The target is an O-methyltransferase family protein.

Target sequence: MDDLNKKYLIDLHQHQNSSIEVLREFAEVNEVPIVDRLTLDLIKQLIRMNNVKNILEIGTAIGYSSMQFASISDDIHVTTIERNETMIQYAKQNLATYHFENQVRIIEVML

Starting antibody Fv, numbered sequentially along each chain: VH: EVQLQQSGPVLVKPGASVKISCKASGYTSTRYGIHWVRQSNGKSLEWIGRIDAEILLVSYKHNFKDKASLTVDKSSSTAYMELHSLTSEDSAVYYCARGMAGYWGQGTTLTVSS VL: QAVVTQESALTTSPGETVTLTCRSSTGAVPIIHFVNWVQEKPDHLFTGLIAGTPSRMPGVPARFSGSLIGDKAALTITGAQTEDEAIYFCALHQNDPAVFGGGTKLTVL

Backbone model:
Amino acid sequence: MDDLNKKYLIDLHQHQNSSIEVLREFAEVNEVPIVDRLTLDLIKQLIRMNNVKNILEIGTAIGYSSMQFASISDDIHVTTIERNETMIQYAKQNLATYHFENQVRIIEVML
Amino acid sequence: EVQLQQSGPVLVKPGASVKISCKASGYTSTRYGIHWVRQSNGKSLEWIGRIDAEILLVSYKHNFKDKASLTVDKSSSTAYMELHSLTSEDSAVYYCARGMAGYWGQGTTLTVSS
Amino acid sequence: QAVVTQESALTTSPGETVTLTCRSSTGAVPIIHFVNWVQEKPDHLFTGLIAGTPSRMPGVPARFSGSLIGDKAALTITGAQTEDEAIYFCALHQNDPAVFGGGTKLTVL
Repeated sequence: MDDLNKKYLIDLHQHQNSSIEVLREFAEVNEVPIVDRLTLDLIKQLIRMNNVKNILEIGTAIGYSSMQFASISDDIHVTTIERNETMIQYAKQNLATYHFENQVRIIEVML
Repeated sequence: EVQLQQSGPVLVKPGASVKISCKASGYTSTRYGIHWVRQSNGKSLEWIGRIDAEILLVSYKHNFKDKASLTVDKSSSTAYMELHSLTSEDSAVYYCARGMAGYWGQGTTLTVSS
Repeated sequence: QAVVTQESALTTSPGETVTLTCRSSTGAVPIIHFVNWVQEKPDHLFTGLIAGTPSRMPGVPARFSGSLIGDKAALTITGAQTEDEAIYFCALHQNDPAVFGGGTKLTVL
């Protein structure tokens, strides 16, 4: 994919993802760890270039990165693992709010 | 302590453009967005838009898309809102805020009068 | 297009507990991380109180708390003081644009 086509797709996805970006402000104010933007952008590009459809994520937090990965395409499925009850509650509500329940599954770790 | 200092009050004629500044001090992170909000004589608050200073992502309420232009100057820690084609209906107090429920500027009164 | 509704005015007395509510036209308010509470005092002094959690912004007195009550967001002032007389706005920011309520004028007599 040439640079102009990549830029077009990234711009389109930024427009589609503006609502999820509200969660970044929440996380920053509340000191919730979320992936930094450069790391997120790199991973999203790797997902696009390798046509990745199934993702396993360790550490869901509030669900920000899980939803960002799922937002790349409707046929992407994310399985994400979290042990913190408060984070799991936030993540489940965010998945419902932003309509990612069909693409993102949270595995609750009971130790 | 985070402080947001806005530029002073502005009186202009219809059709003019103005640029309102919002300078942050005491700020140690670029992670917060800068929001712009106006308060009209009806006492209601209206969200205009936000800018993320890290990636320069800008979002506007639909009715402000052609009215407002949001920019930042990272070197001076200053956000700007330019308002175009002003009418008397644009007379209001304009605020910048670091995070919606975070720190607010003191407001900039804009009066558009013939 | 969400419409956010708040009580236009409430009156309380020093020492009383008062609850301000914030309702969305699009249905139940989801978990409180989407609700922001802001106080306006005279001379256009805006202060953030609650940023989408039960946690108060730094410097905000402990008497202020945010919660969900039924389908609505709520700001509770436990033991109101005379300096709490102000206009209180909620803002819902699930997506852009953020939407402000009309504000509640709280009078403390």

All structures and effects on binding here are a prediction model's presumably reasonable guesses, not measurements.

## Variant 1

Heavy-chain G33N with light-chain G52W and D96N is predicted to weaken binding. In the parent sequence, heavy-chain Gly33 grazes target Glu25, light-chain Gly52 grazes target Phe26, and light-chain Asp96 lies near target Ser18 and Val22. The glycine sites may lack room for side chains, but the variant has no reliable pose to confirm this.

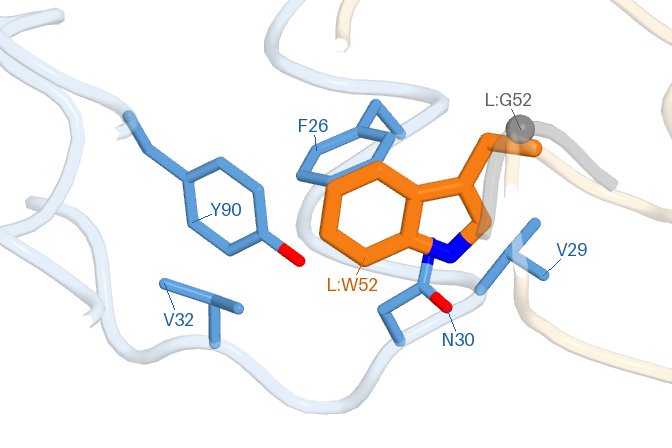
Light-chain G52W laid onto the parent pose, with the old residue gray, the new one orange and target residues, including Phe26 and Tyr90, blue. These views use one predicted model apiece and draw its polar contacts as dashes; only those that persist from model to model count as bonds in the text.

## Variant 2

With light-chain G52I and Q94M, computed binding goes down. The original glutamine rests against target Thr97 and makes a backbone hydrogen bond to target Tyr98. The new complex is uncertain, although a second setback involving light-chain Gly52 suggests limited space beside target Phe26.

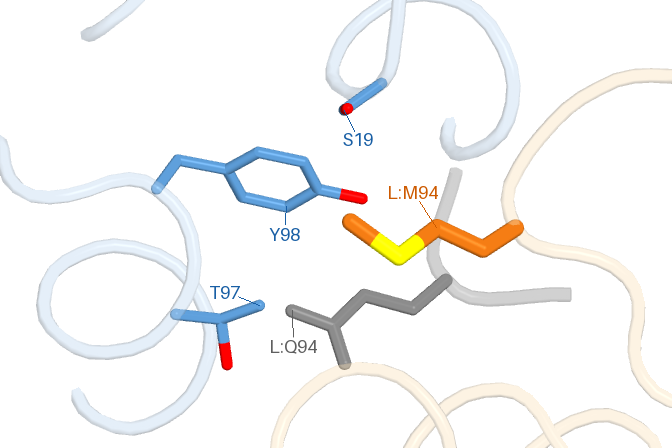
Light-chain Q94M beside target Ser19, Thr97 and Tyr98.

## Variant 3

Heavy-chain Y32F with light-chain I32A and H93F is predicted to boost binding. The phenylalanines touch target Glu28 and Val22, respectively, more lightly than their predecessors, while the alanine just reaches target Gln93. Elsewhere, light-chain Asn95 loses target Ser19, but heavy-chain Arg98 gains a salt bridge to target Glu28. The benefit may therefore be indirect. All three mutations enter the parent sequence.

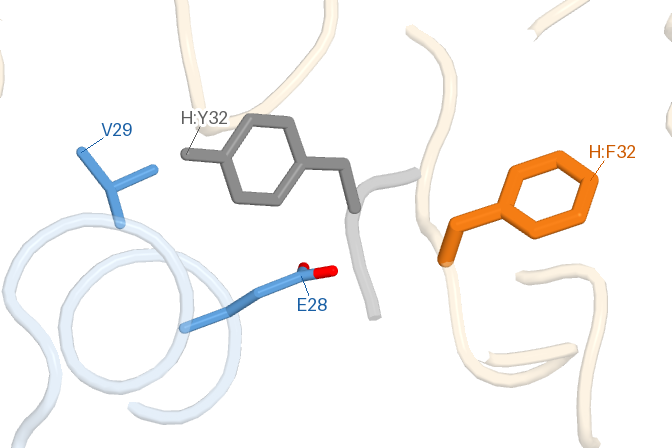
Heavy-chain Y32F beside target Glu28 and Val29.

## Variant 4

Computed binding goes up with light-chain I31L and S55F, and both are kept. Position 31 moves from target Gln93 to Thr97. Position 55 trades a hydrogen bond to target Asn30 for packing against target Phe26 and Asn30. Covering an aromatic surface plausibly repays the lost bond, although neither mutation is tested alone.

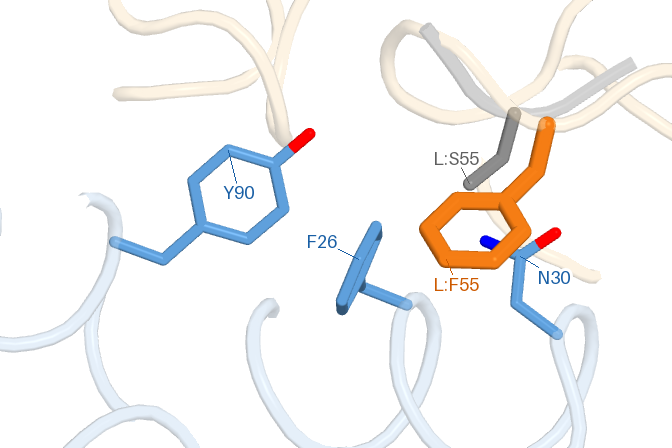
Light-chain S55F with target Phe26, Asn30 and Tyr90.

## Variant 5

Light-chain P30T alone is predicted to strengthen binding greatly. Proline makes no lasting target contact, and threonine only brushes target Gln93. However, neighboring light-chain Leu31 leaves target Thr97 to pack against Gln89 and Tyr90 and form a backbone hydrogen bond to Gln93. Removing proline's backbone constraint may let the loop settle along this target helix. The mutation is carried forward.

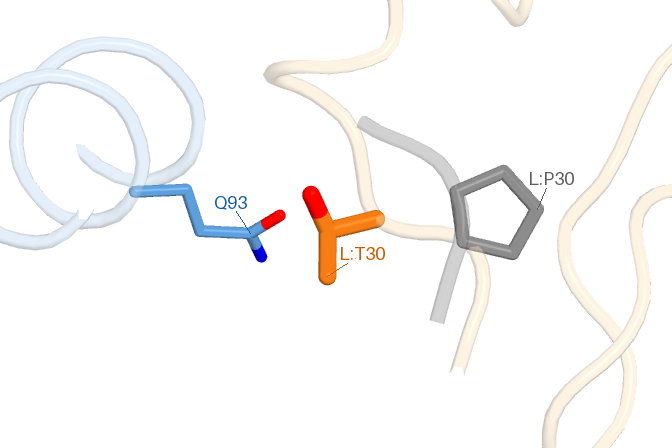
Light-chain P30T beside target Gln93.

## Variant 6

Heavy-chain I55A with light-chain F93Y sends computed binding sharply down. Alanine still contacts target Arg37, and tyrosine sits more firmly on target Val22 than phenylalanine does. The cost may lie nearby: heavy-chain Glu54 loses its salt bridge to target Arg37, and heavy-chain Met100 loses target Val22.

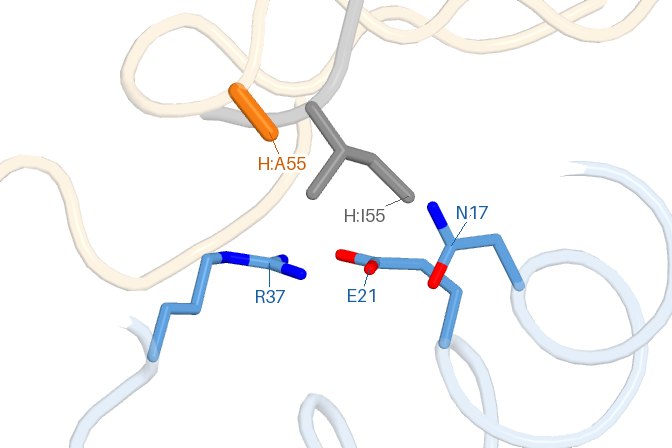
Heavy-chain I55A with target Asn17, Glu21 and Arg37.

## Variant 7

Light-chain A51T leaves predicted binding essentially unchanged and is not kept. Threonine preserves this framework position's packing against target Val29 and backbone hydrogen bond to target Asn30, and adds another bond to Asn30. Heavy-chain Tyr103 meanwhile loses target Val29, perhaps cancelling the gain.

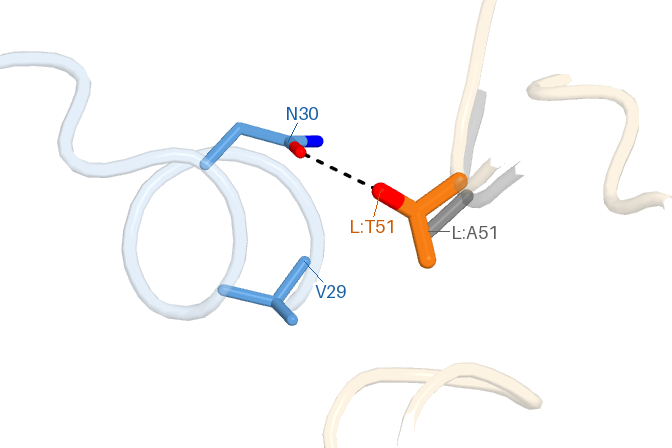
Light-chain A51T beside target Val29 and Asn30.

## Variant 8

On its own, heavy-chain M100L is predicted to diminish binding severely. This CDR-H3 methionine lies against target Val22 and Phe26, with a backbone hydrogen bond to target Glu25. The variant cannot be placed reliably. Leucine is also hydrophobic but shorter and branched, so the site probably depends on methionine's reach and flexibility.

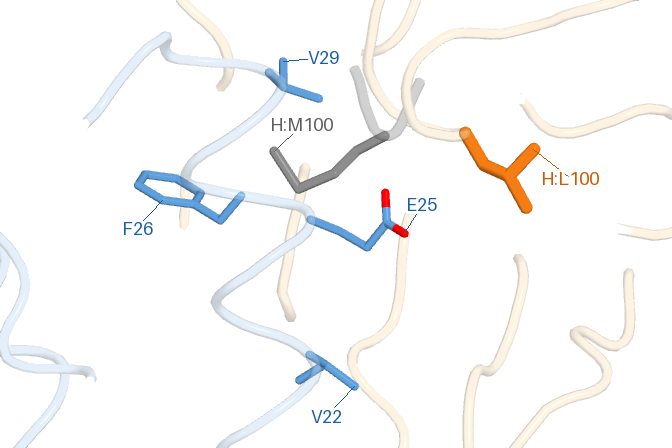
Heavy-chain M100L among target Val22, Glu25, Phe26 and Val29.

## Variant 9

Together, light-chain T30V, F34W, A51I and T53S are predicted to weaken binding greatly. Tryptophan retains phenylalanine's contacts with target Val22, Leu23, Phe26 and Tyr90. Valine, however, loses touch with the target, and light-chain positions 31, 51 and 53 lose backbone hydrogen bonds to target Gln93, Asn30 and Tyr90, respectively. These losses suggest poorly seated loops without identifying a single cause.

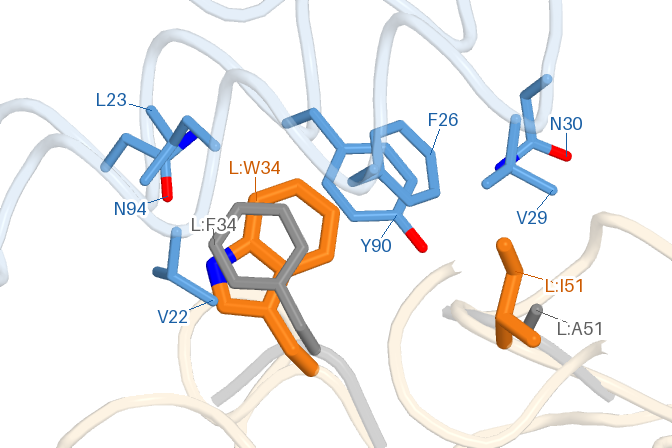
Light-chain F34W and A51I with target Val22, Phe26, Asn30 and Tyr90.

## Variant 10

Computed binding goes down steeply with heavy-chain H35E and I55T plus light-chain A51L. No dependable pose emerges. The original histidine hydrogen-bonds to target Glu25, so glutamate there would probably be repelled. The other mutations may disturb contacts with target Arg37, Val29 and Asn30.

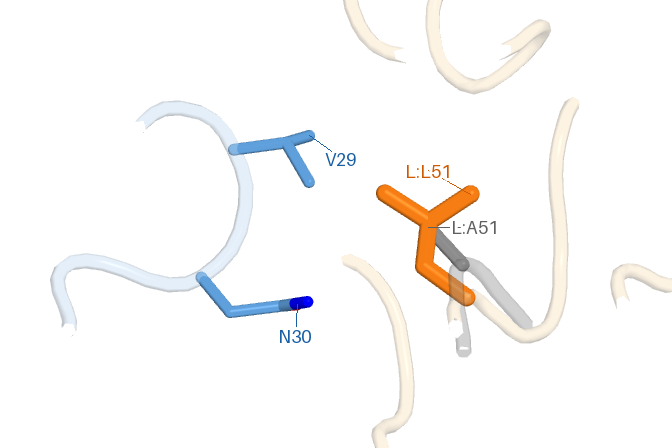
Light-chain A51L laid onto the parent pose beside target Val29 and Asn30.

## Variant 11

Pairing heavy-chain M100H with light-chain L31F is predicted to diminish binding sharply. Histidine hydrogen-bonds to the backbone of target Val22 but lacks methionine's contact with target Phe26. Phenylalanine gives up target Gln89 and Tyr90 and the hydrogen bond to Gln93, reaching target Thr97 instead. The pose shifts, and the new contacts apparently cannot replace the old.

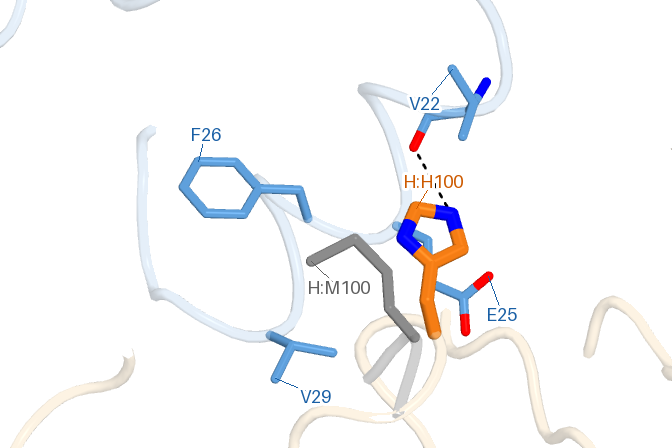
Heavy-chain M100H among target Val22, Glu25, Phe26 and Val29.

## Variant 12

Heavy-chain G99R with light-chain F93M drives computed binding far down. In the parent sequence, the glycine skims target Glu25 and Val29, and the phenylalanine skims target Val22. Arginine could in principle pair with Glu25 but may be too large here; the modelled complex is too uncertain to tell.

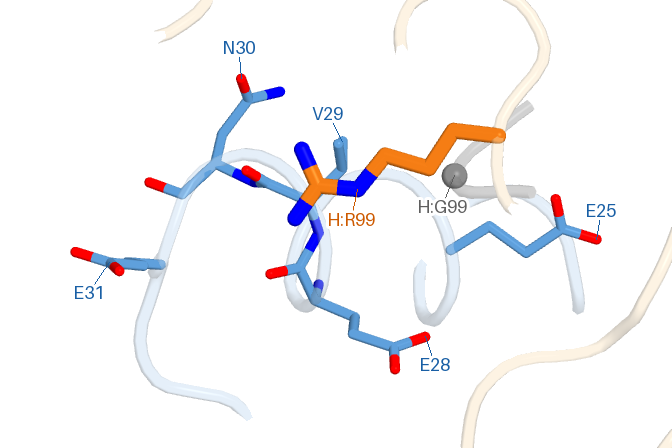
Heavy-chain G99R laid onto the parent pose near target Glu25, Glu28 and Val29.

## Variant 13

Heavy-chain I55L and G99K with light-chain A51Y and Q94N are predicted to weaken binding severely. With no trustworthy pose, the cause remains open. Lysine and tyrosine both replace small residues beside target Val29, making crowding plausible, while the other mutations put contacts with target Arg37, Thr97 and Tyr98 at risk.

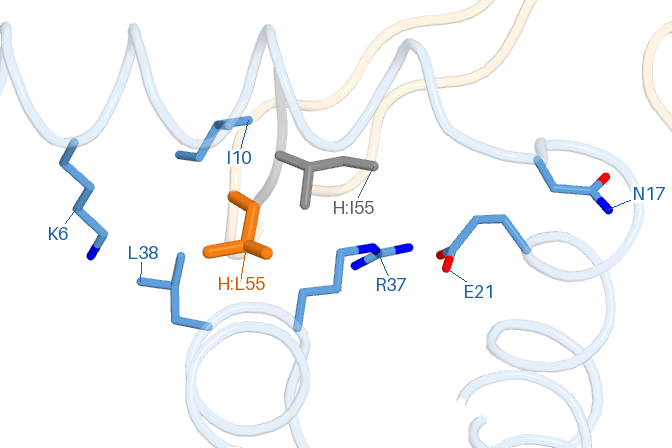
Heavy-chain I55L with target Ile10, Asn17, Glu21 and Arg37.

## Variant 14

Computed binding goes down with heavy-chain G99A and M100L plus light-chain D96Y. Alanine, like glycine, lightly touches target Glu25 and Val29. Where aspartate only grazes target Ser18, tyrosine packs against target Val22 and hydrogen-bonds to Glu25. Leucine, however, holds none of methionine's contacts, and the pose shifts. The decline is milder than with M100L alone, suggesting that the other mutations partly compensate.

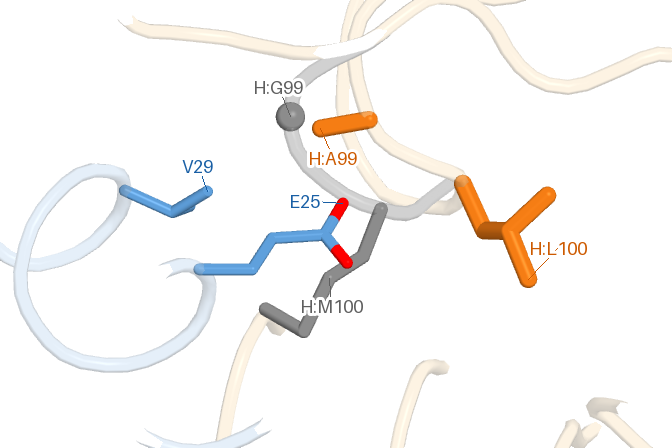
Heavy-chain M100L and G99A near target Glu25 and Val29, with the parent laid onto the new pose.

## Variant 15

Heavy-chain D52G with light-chain F93Y is predicted to diminish binding greatly. Removing the aspartate eliminates a like-charge approach to target Glu21, but also a salt bridge to target Arg37. The tyrosine, shared with variant 6, may fit poorly beside target Val22. The variant's placement is uncertain, and either mutation could be responsible.

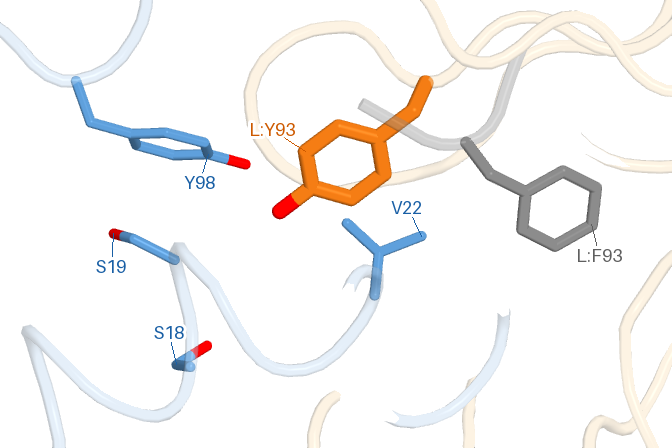
Light-chain F93Y laid onto the parent pose near target Ser19, Val22 and Tyr98.

## Variant 16

Combining heavy-chain S29M with light-chain L31Y and P54M is predicted to weaken binding. Tyrosine keeps leucine's contacts with target Gln89, Tyr90 and Gln93, and light-chain Met54 meets target Thr86 more fully than proline does. Heavy-chain position 29 loses a faint contact with target Glu28, and heavy-chain Glu54 stops packing against target Arg37. These mixed changes do not clearly explain the result.

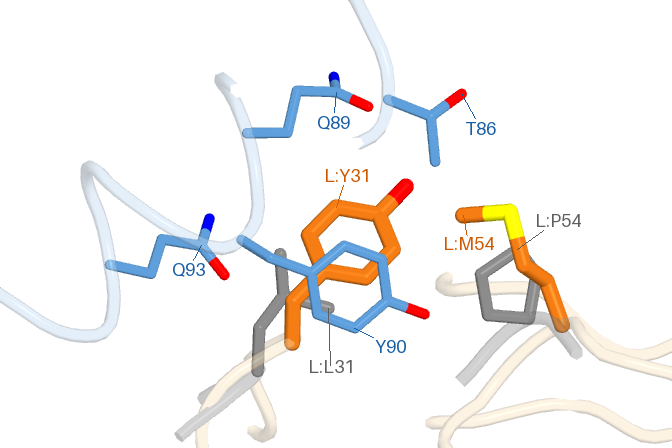
Light-chain L31Y and P54M with target Thr86, Gln89, Tyr90 and Gln93.

## Variant 17

Heavy-chain G99A with light-chain M57Q, Q94L and D96Y is predicted to boost binding, and all four are kept. Alanine now packs against target Val29. Tyrosine, unlike aspartate, rests on target Glu21 and Val22 and hydrogen-bonds to target Glu25, which also gains a salt bridge from heavy-chain Arg50. Light-chain Gln57 and Leu94 have looser contacts than their predecessors, with target Val29 and with target Thr97 and Tyr98, respectively.

Replacing a negative charge with a hydrogen-bond donor plausibly suits this acidic helix. The result agrees with the compensation suggested by variant 14, now with heavy-chain Met100 intact, although no mutation can be credited individually.

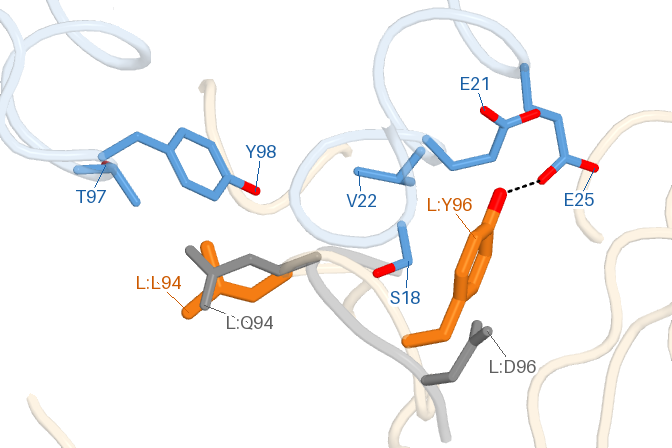
Light-chain Q94L and D96Y with target Glu21, Val22, Glu25, Thr97 and Tyr98.

## What the predictions favor

Variant 17 is the best design overall, with a confidently modelled interface and far stronger predicted binding than the start. It carries heavy-chain Y32F and G99A and light-chain P30T, I31L, I32A, S55F, M57Q, H93F, Q94L and D96Y.

Final sequence: VH: EVQLQQSGPVLVKPGASVKISCKASGYTSTRFGIHWVRQSNGKSLEWIGRIDAEILLVSYKHNFKDKASLTVDKSSSTAYMELHSLTSEDSAVYYCARAMAGYWGQGTTLTVSS VL: QAVVTQESALTTSPGETVTLTCRSSTGAVTLAHFVNWVQEKPDHLFTGLIAGTPFRQPGVPARFSGSLIGDKAALTITGAQTEDEAIYFCALFLNYPAVFGGGTKLTVL

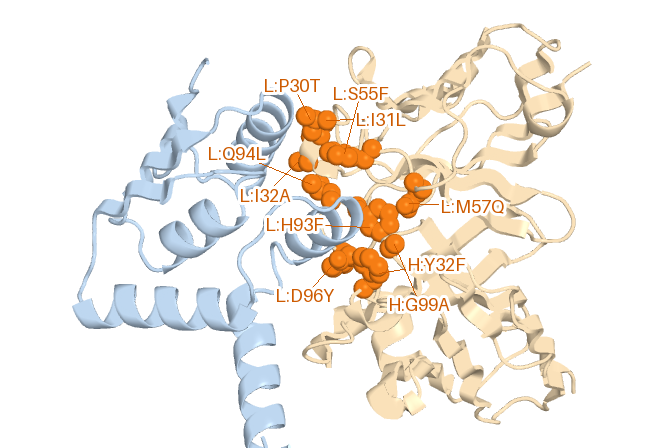
The final complex, with the target pale blue, the binder pale orange and side chains that differ from the start as orange spheres.

The predictions favor closely fitted hydrophobic cover for target Val22, Phe26 and Val29: flexible methionine at heavy-chain 100, small alanine at heavy-chain 99, and phenylalanines at heavy-chain 32 and light-chain 34, 55 and 93. They also favor complementary partners for target charges. Heavy-chain His35 and Arg50 and light-chain Tyr96 engage target Glu25, while acidic heavy-chain Asp52 and Glu54 pair with target Arg37 beside heavy-chain Ile55.

Along the target helix bearing Tyr90 and Gln93, the preferred light-chain loop has threonine rather than proline at 30, followed by leucine and alanine. Light-chain Ala51 and Thr53 add backbone hydrogen bonds to target Asn30 and Tyr90.

The clearest change to avoid is leucine at heavy-chain 100. Combined mutations also argue, less directly, against histidine there, bulky residues at heavy-chain 99 or light-chain 51 and 52, tyrosine at light-chain 93, an acid facing target Glu25, and loss of the salt bridges to target Arg37.